The target is a cupin domain-containing protein from Pseudomonadota.

Target sequence: MIIFDEAASVELAPWPELAELSFVRVLDGSPVHKGVHLFGDFNSPLQAGVWECSEGKFKYTYPGNEICVIVEGMVDIIDMSGHVTALKAGSVFFTIKGESVVWDIKKKIRKIFMVS

Starting minibinder sequence: QDSFFFRLPFEFEFEDFDFDEFSKEDLQEMFEDLFENFREFIEEFKNGDNSEKAKKMLQALMKALAVLVELYVKSQ

Backbone model:
């Protein structure tokens, strides 16, 4: 059994607005994200932490290879061919650097992640 | 597969970890080992010939990441 007690409750800080990130394009709503780095920081090639984002829709182009595990919430991931994959608590998602997907967040998402 | 990089400290399914047993430097080293295993997974995924192996590696990485997050946050 995998436990997400600390990941689900850890205190998060506001991160730079999604609309200000060069690799993000907000498509619908006003998603607001927060996070904490447990390893590295925004300028590090290697990063790990916890991230949270409210409902909304945005295109994300990955600046690094990323694994994430959904702790809470619901999101549809839409690839550039239009294929939709629904993620929920316990889902694991891996993306190659340079790929773009749309995050269509249906319920506030919290995830743990690592970037390389 | 599932034990190839975090054998001893990460039998988290059966143990409560006490952070007093791990320093912050220990946790940093464990993250570094996790990232090395992540690099190996990326190479395996790009190969494409071993999709079942890559899936097992991803599951192991996810478990290790989840345990490391729990340990690190408890240390705060």

All structures and binding effects described here are computed predictions, and only experiments could confirm them.

The first candidate, L34W in the binder's third helix, underperforms the starting design in silico by a wide margin. Leucine rests against target M114, and tryptophan does too, without reaching any new partner. Meanwhile binder F38 loses its contacts with target N65, E66 and V115. The bulky indole probably crowds this part of the interface and disturbs its neighbour. The starting design remains the incumbent.

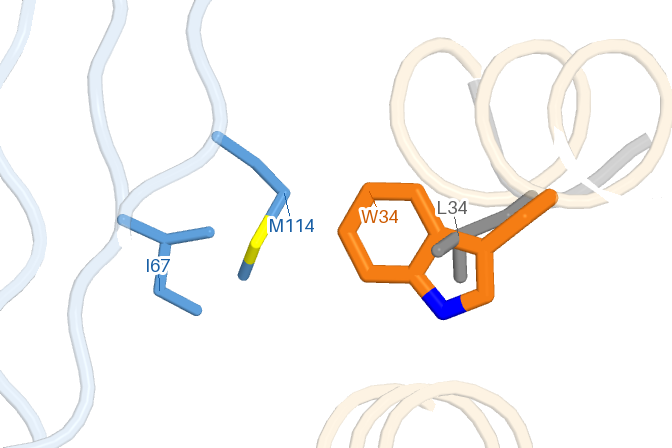
L34W beside target I67 and M114, with the old side chain in gray, the new one in orange and target residues in blue. Throughout, dashed lines are the polar contacts of just the one model drawn; the description keeps to bonds found in a majority of the models.

The next candidate pairs E70Q with Y72W, both in the fourth helix, and outperforms the incumbent in silico. Binder E70 hydrogen-bonds to the backbone of target D5, E6 and A7, but places its negative charge close to that of E6. Glutamine gives up those backbone bonds and the charge, and forms a hydrogen bond to E6. At binder position 72, tyrosine touches target L38, while the broader tryptophan covers V36 as well. Relieved repulsion and added nonpolar contact are both plausible benefits, though their shares cannot be separated. Both swaps enter the new incumbent.

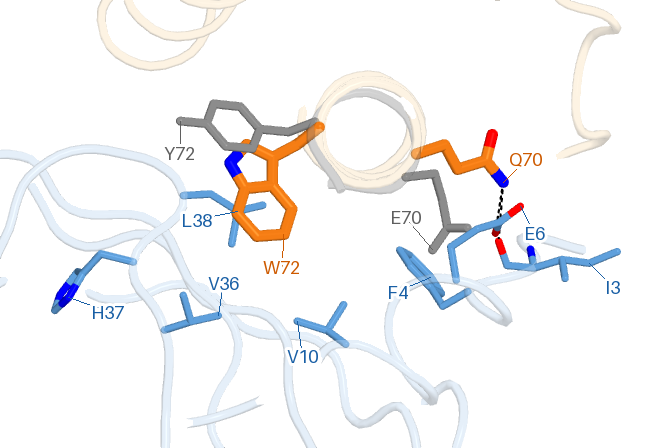
E70Q and Y72W among target I3, F4, E6, V10, V36, H37 and L38.

With F5M, in the first helix, the candidate performs on a par with the incumbent in silico. The phenylalanine lies against target I77, T85 and F93, whereas methionine finds no lasting partner. Since losing these contacts costs nothing evident, they probably contribute little to the predicted binding. The incumbent keeps F5.

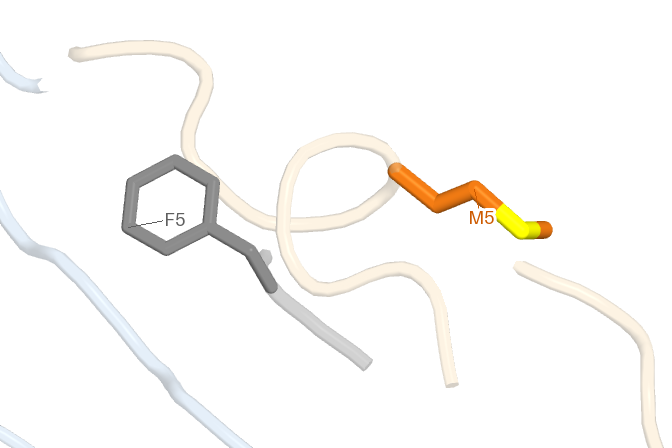
F5M, with the old binder laid onto the new pose and no target residue close enough to be drawn.

N47A, in the third helix, outperforms the incumbent in silico. Neither asparagine nor alanine makes steady contact with the target, so the interface offers no explanation. Alanine favors helical structure more than asparagine does, and the benefit may lie in the binder's own fold. The incumbent now carries E70Q, Y72W and N47A.

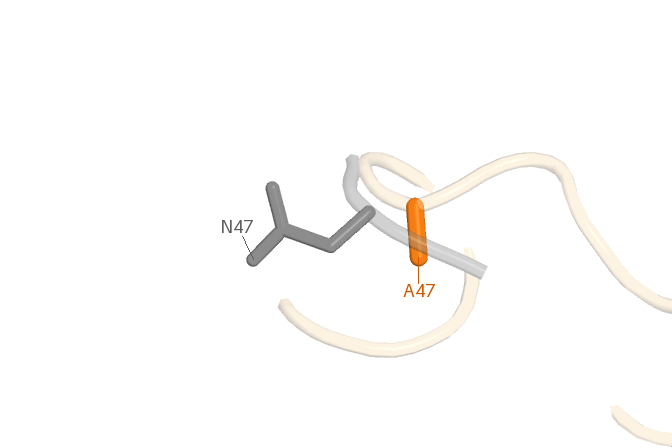
N47A, with no target residue near enough to appear.

Swapping I42A in the same helix gives a candidate that underperforms in silico. Isoleucine sits against target N65 and the ring of F94. Alanine only grazes N65 and no longer reaches F94, which suggests that a methyl group is too small to cover this surface. A new contact between binder D2 and target I96 does not make up the difference, and I42 stays.

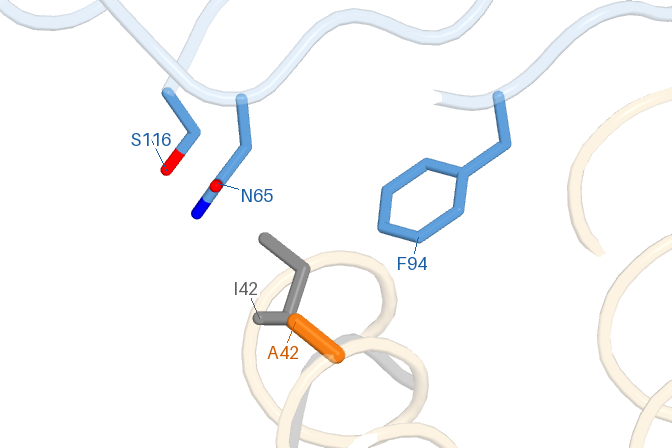
I42A near target N65, F94 and S116.

F38W underperforms the incumbent in silico. Binder F38 occupies a broad site formed by target E66, I67, F94, M114, V115 and S116. Tryptophan keeps much of this, adds N65 and hydrogen-bonds to S116, but it loses V115. Binder I42 also parts from target F94, and binder R7 loses its hydrogen bond to target S91. The larger ring seems to gain a polar bond at the expense of the surrounding fit, and the swap is dropped.

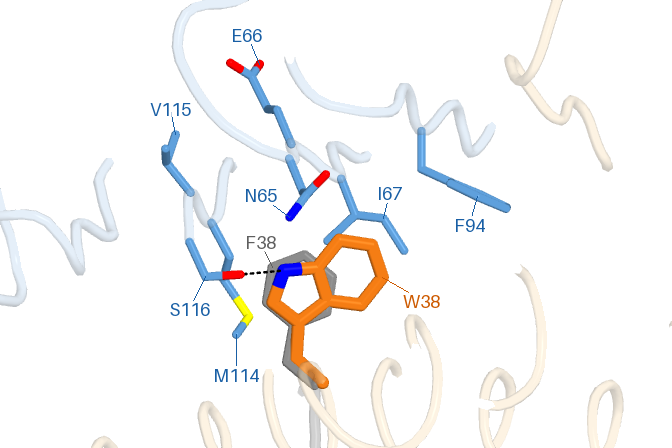
F38W surrounded by target N65, E66, I67, F94, M114, V115 and S116.

Combining F45W in the third helix with K74R in the fourth yields a candidate that underperforms in silico. Tryptophan touches the same target residues as phenylalanine, F94 and I96, so its extra bulk brings no new partner. Binder K74 hardly reaches target E6, while arginine forms a salt bridge with it. Elsewhere, the bond from binder R7 to target S91 disappears. Neither swap can be singled out as the cause, but a new salt bridge clearly does not guarantee a better prediction. Neither is kept.

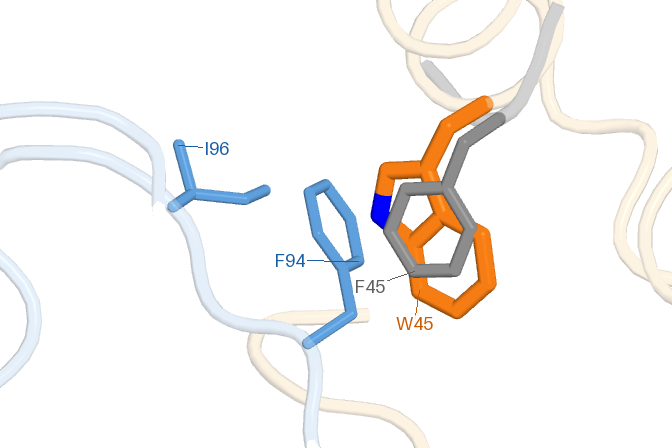
F45W next to target F94 and I96.

E11A in the second helix, together with F31L in the third, underperforms in silico. Glutamate only brushes target M1 and I3, and alanine settles against M1. Binder F31 spans target L38, F39 and A48, of which leucine retains only F39. Losing the ring's reach over this nonpolar patch is a likely cost, although the swaps come together and several other contacts rearrange. The incumbent stands.

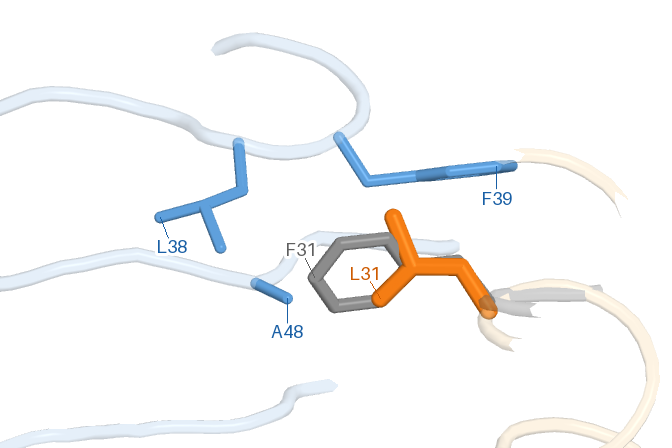
F31L facing target L38, F39 and A48.

The candidate carrying F35Y and F38Y underperforms severely in silico. In the incumbent, binder F35 nestles among target F39, L46, Q47, A48 and M114, and binder F38 fills the adjoining site around I67, F94 and M114. With both tyrosines, the binder cannot be placed reliably on the target, so there are no new contacts to interpret. Each swap adds a hydroxyl, which is costly to bury without a hydrogen-bonding partner. Both are discarded.

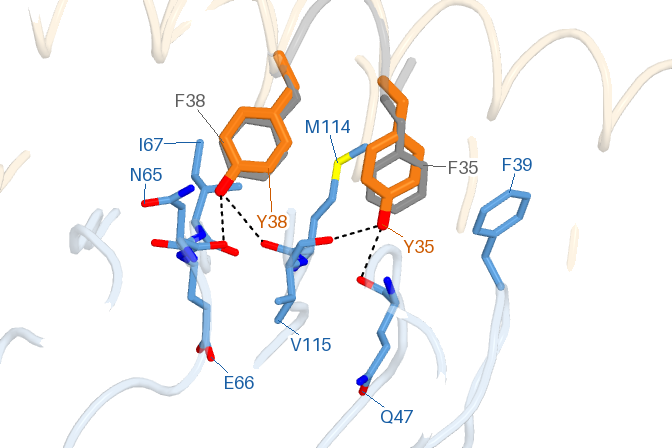
F38Y and F35Y with target F39, Q47, N65, E66, I67, M114 and V115.

F35Y on its own underperforms the incumbent in silico, and the gap is large. Tyrosine keeps target L46 and touches S116, but loses F39, Q47, A48 and M114. Binder L65 loses target M114 too. The site apparently has no comfortable place for a hydroxyl at the tip of the ring. This swap alone could account for the previous result, which leaves the effect of F38Y unknown. F35 is retained.

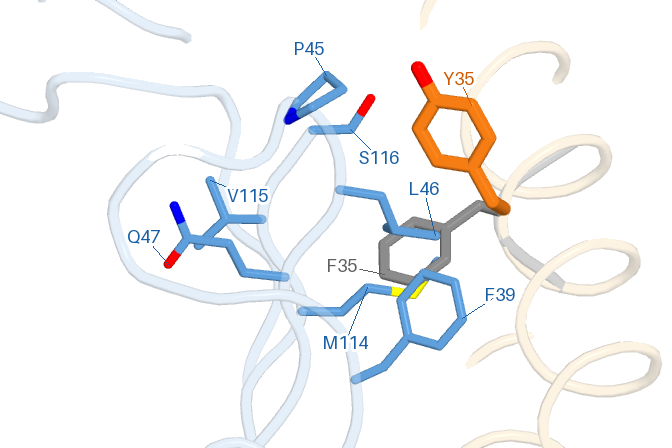
F35Y among target F39, P45, L46, Q47, M114, V115 and S116.

F4I, in the first helix, runs about level with the incumbent in silico. Binder F4 forms a backbone-to-backbone hydrogen bond with target F94. Isoleucine preserves it and adds side-chain contact with F94, while binder R7 trades its bond to target S91 for one to the backbone of A89. A main-chain bond needs no particular side chain, which may explain the tolerance. The incumbent is unchanged.

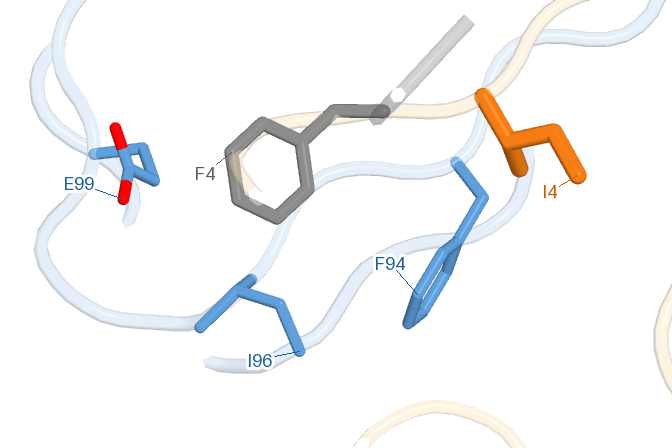
F4I near target F94, I96 and E99.

When L34I is paired with Q70I, the candidate underperforms in silico. Isoleucine at binder position 34 still touches target M114. At position 70 it still lies against target E6, as glutamine does in the incumbent. The contacts therefore do not explain the decline. Isoleucine branches close to the backbone and may suit these helices less well, and at position 70 it sets a nonpolar group beside a charge. Neither swap is tested alone, and neither is carried forward.

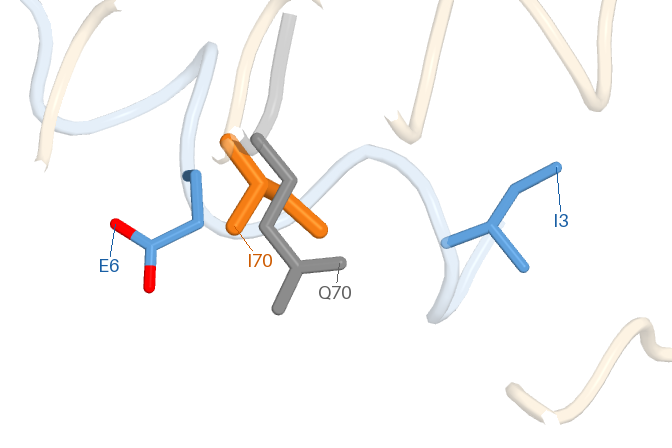
Q70I beside target I3 and E6.

I42V roughly matches the incumbent in silico. Valine is one carbon smaller than isoleucine, yet keeps contact with both target N65 and F94. Set beside I42A, this suggests that the position needs enough nonpolar bulk to reach F94, and that valine supplies it. With no clear gain, I42 remains.

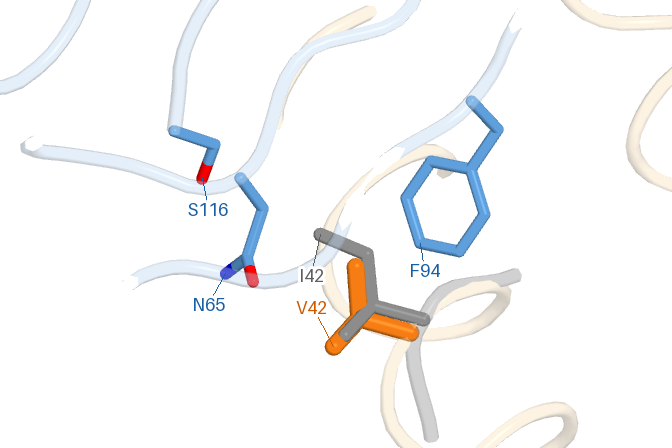
I42V alongside target N65, F94 and S116.

The swap Q28R, in the third helix, neither outperforms nor underperforms the incumbent in silico. Glutamine leans on target F39, whereas arginine scarcely meets it, and binder R7 again loses its bond to target S91. Neither contact appears to matter much, perhaps because binder F31, E32 and F35 also cover target F39. The incumbent keeps Q28.

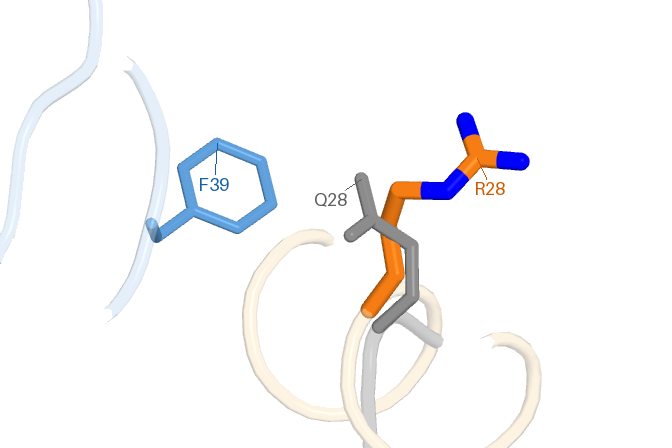
Q28R next to target F39.

L65A, in the fourth helix, underperforms heavily in silico. Leucine fits against target I112 and M114, both of which alanine can only skim. Other contacts appear, including binder L61 with target I67 and binder V69 with target V50, but they do not compensate. Shortening the side chain probably leaves a gap in the nonpolar core of the interface, so L65 stays.

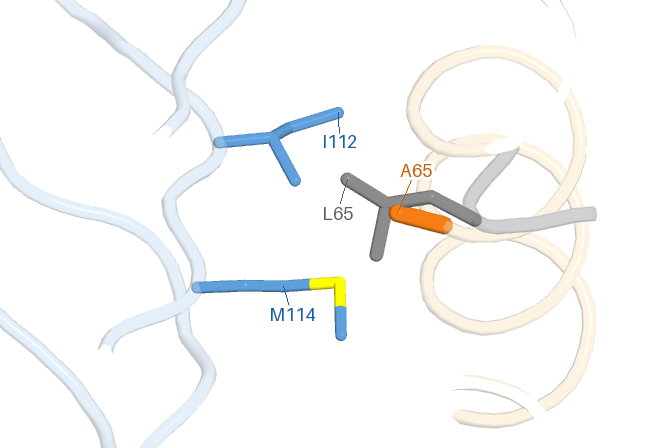
L65A facing target I112 and M114.

L58P, also in the fourth helix, outperforms the incumbent in silico. Leucine rests on target I67 and V92, while proline makes only faint contact with them. The whole pose shifts, and binder M62 gains target C68 and M114. The binder's F4, F5 and R7 lose their links to target F94, F93 and S91, respectively. Proline restricts the backbone and often disrupts a helix, so the gain may come from reseating the binder, though the contacts do not establish this. The swap is kept.

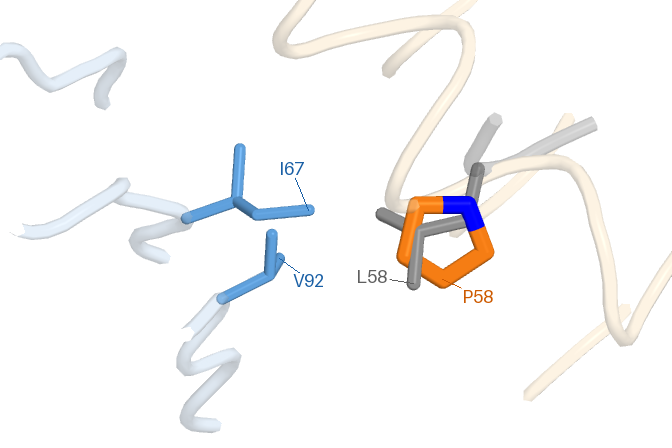
L58P near target I67 and V92.

This last incumbent is the best design overall. It carries N47A, L58P, E70Q and Y72W, outperforms the starting design in silico by a large margin, and has a confidently predicted interface.

Final sequence: QDSFFFRLPFEFEFEDFDFDEFSKEDLQEMFEDLFENFREFIEEFKAGDNSEKAKKMPQALMKALAVLVQLWVKSQ

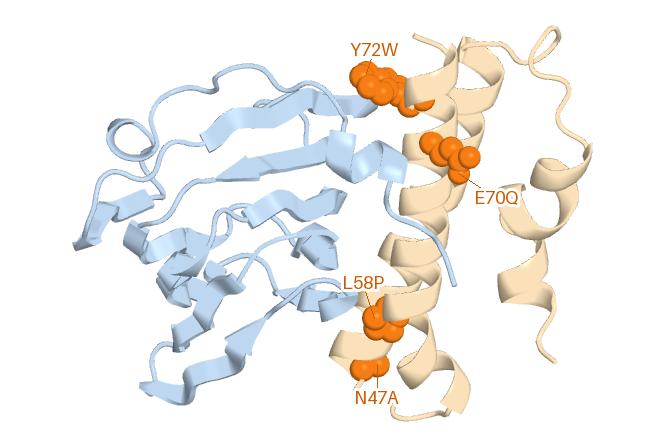
The whole final complex, with the target in pale blue, the binder in pale orange and the side chains that differ from the start as orange spheres.

The predictions favor a binder whose third and fourth helices lay closely fitted nonpolar side chains across the target's strands, around L38, F39, I67, F94, I112 and M114. On the binder, they favor phenylalanine at 35 and 38 and leucine at 34 and 65, all of which touch target M114. Position 42 does equally well with isoleucine or valine against target F94. Binder M62 lies over target I67, V69 and V92 in the final pose, although it is never varied. Phenylalanine at binder positions 31 and 45 is worth keeping, on the weaker evidence of paired swaps.

Toward the edge of the interface, the predictions favor a pairing on the binder: neutral, polar glutamine at 70 beside the target's acidic E6, with tryptophan at 72 over target V36 and L38. They also favor alanine at binder position 47 and proline at 58, probably for indirect reasons, while positions 4, 5 and 28 tolerate the swaps tried. The changes to avoid in the binder are tryptophan at 34 or 38, a ring hydroxyl at 35, and alanine at 42 or 65. In these models, an added hydrogen bond or salt bridge is not enough by itself, and the fit of the nonpolar core appears to matter most.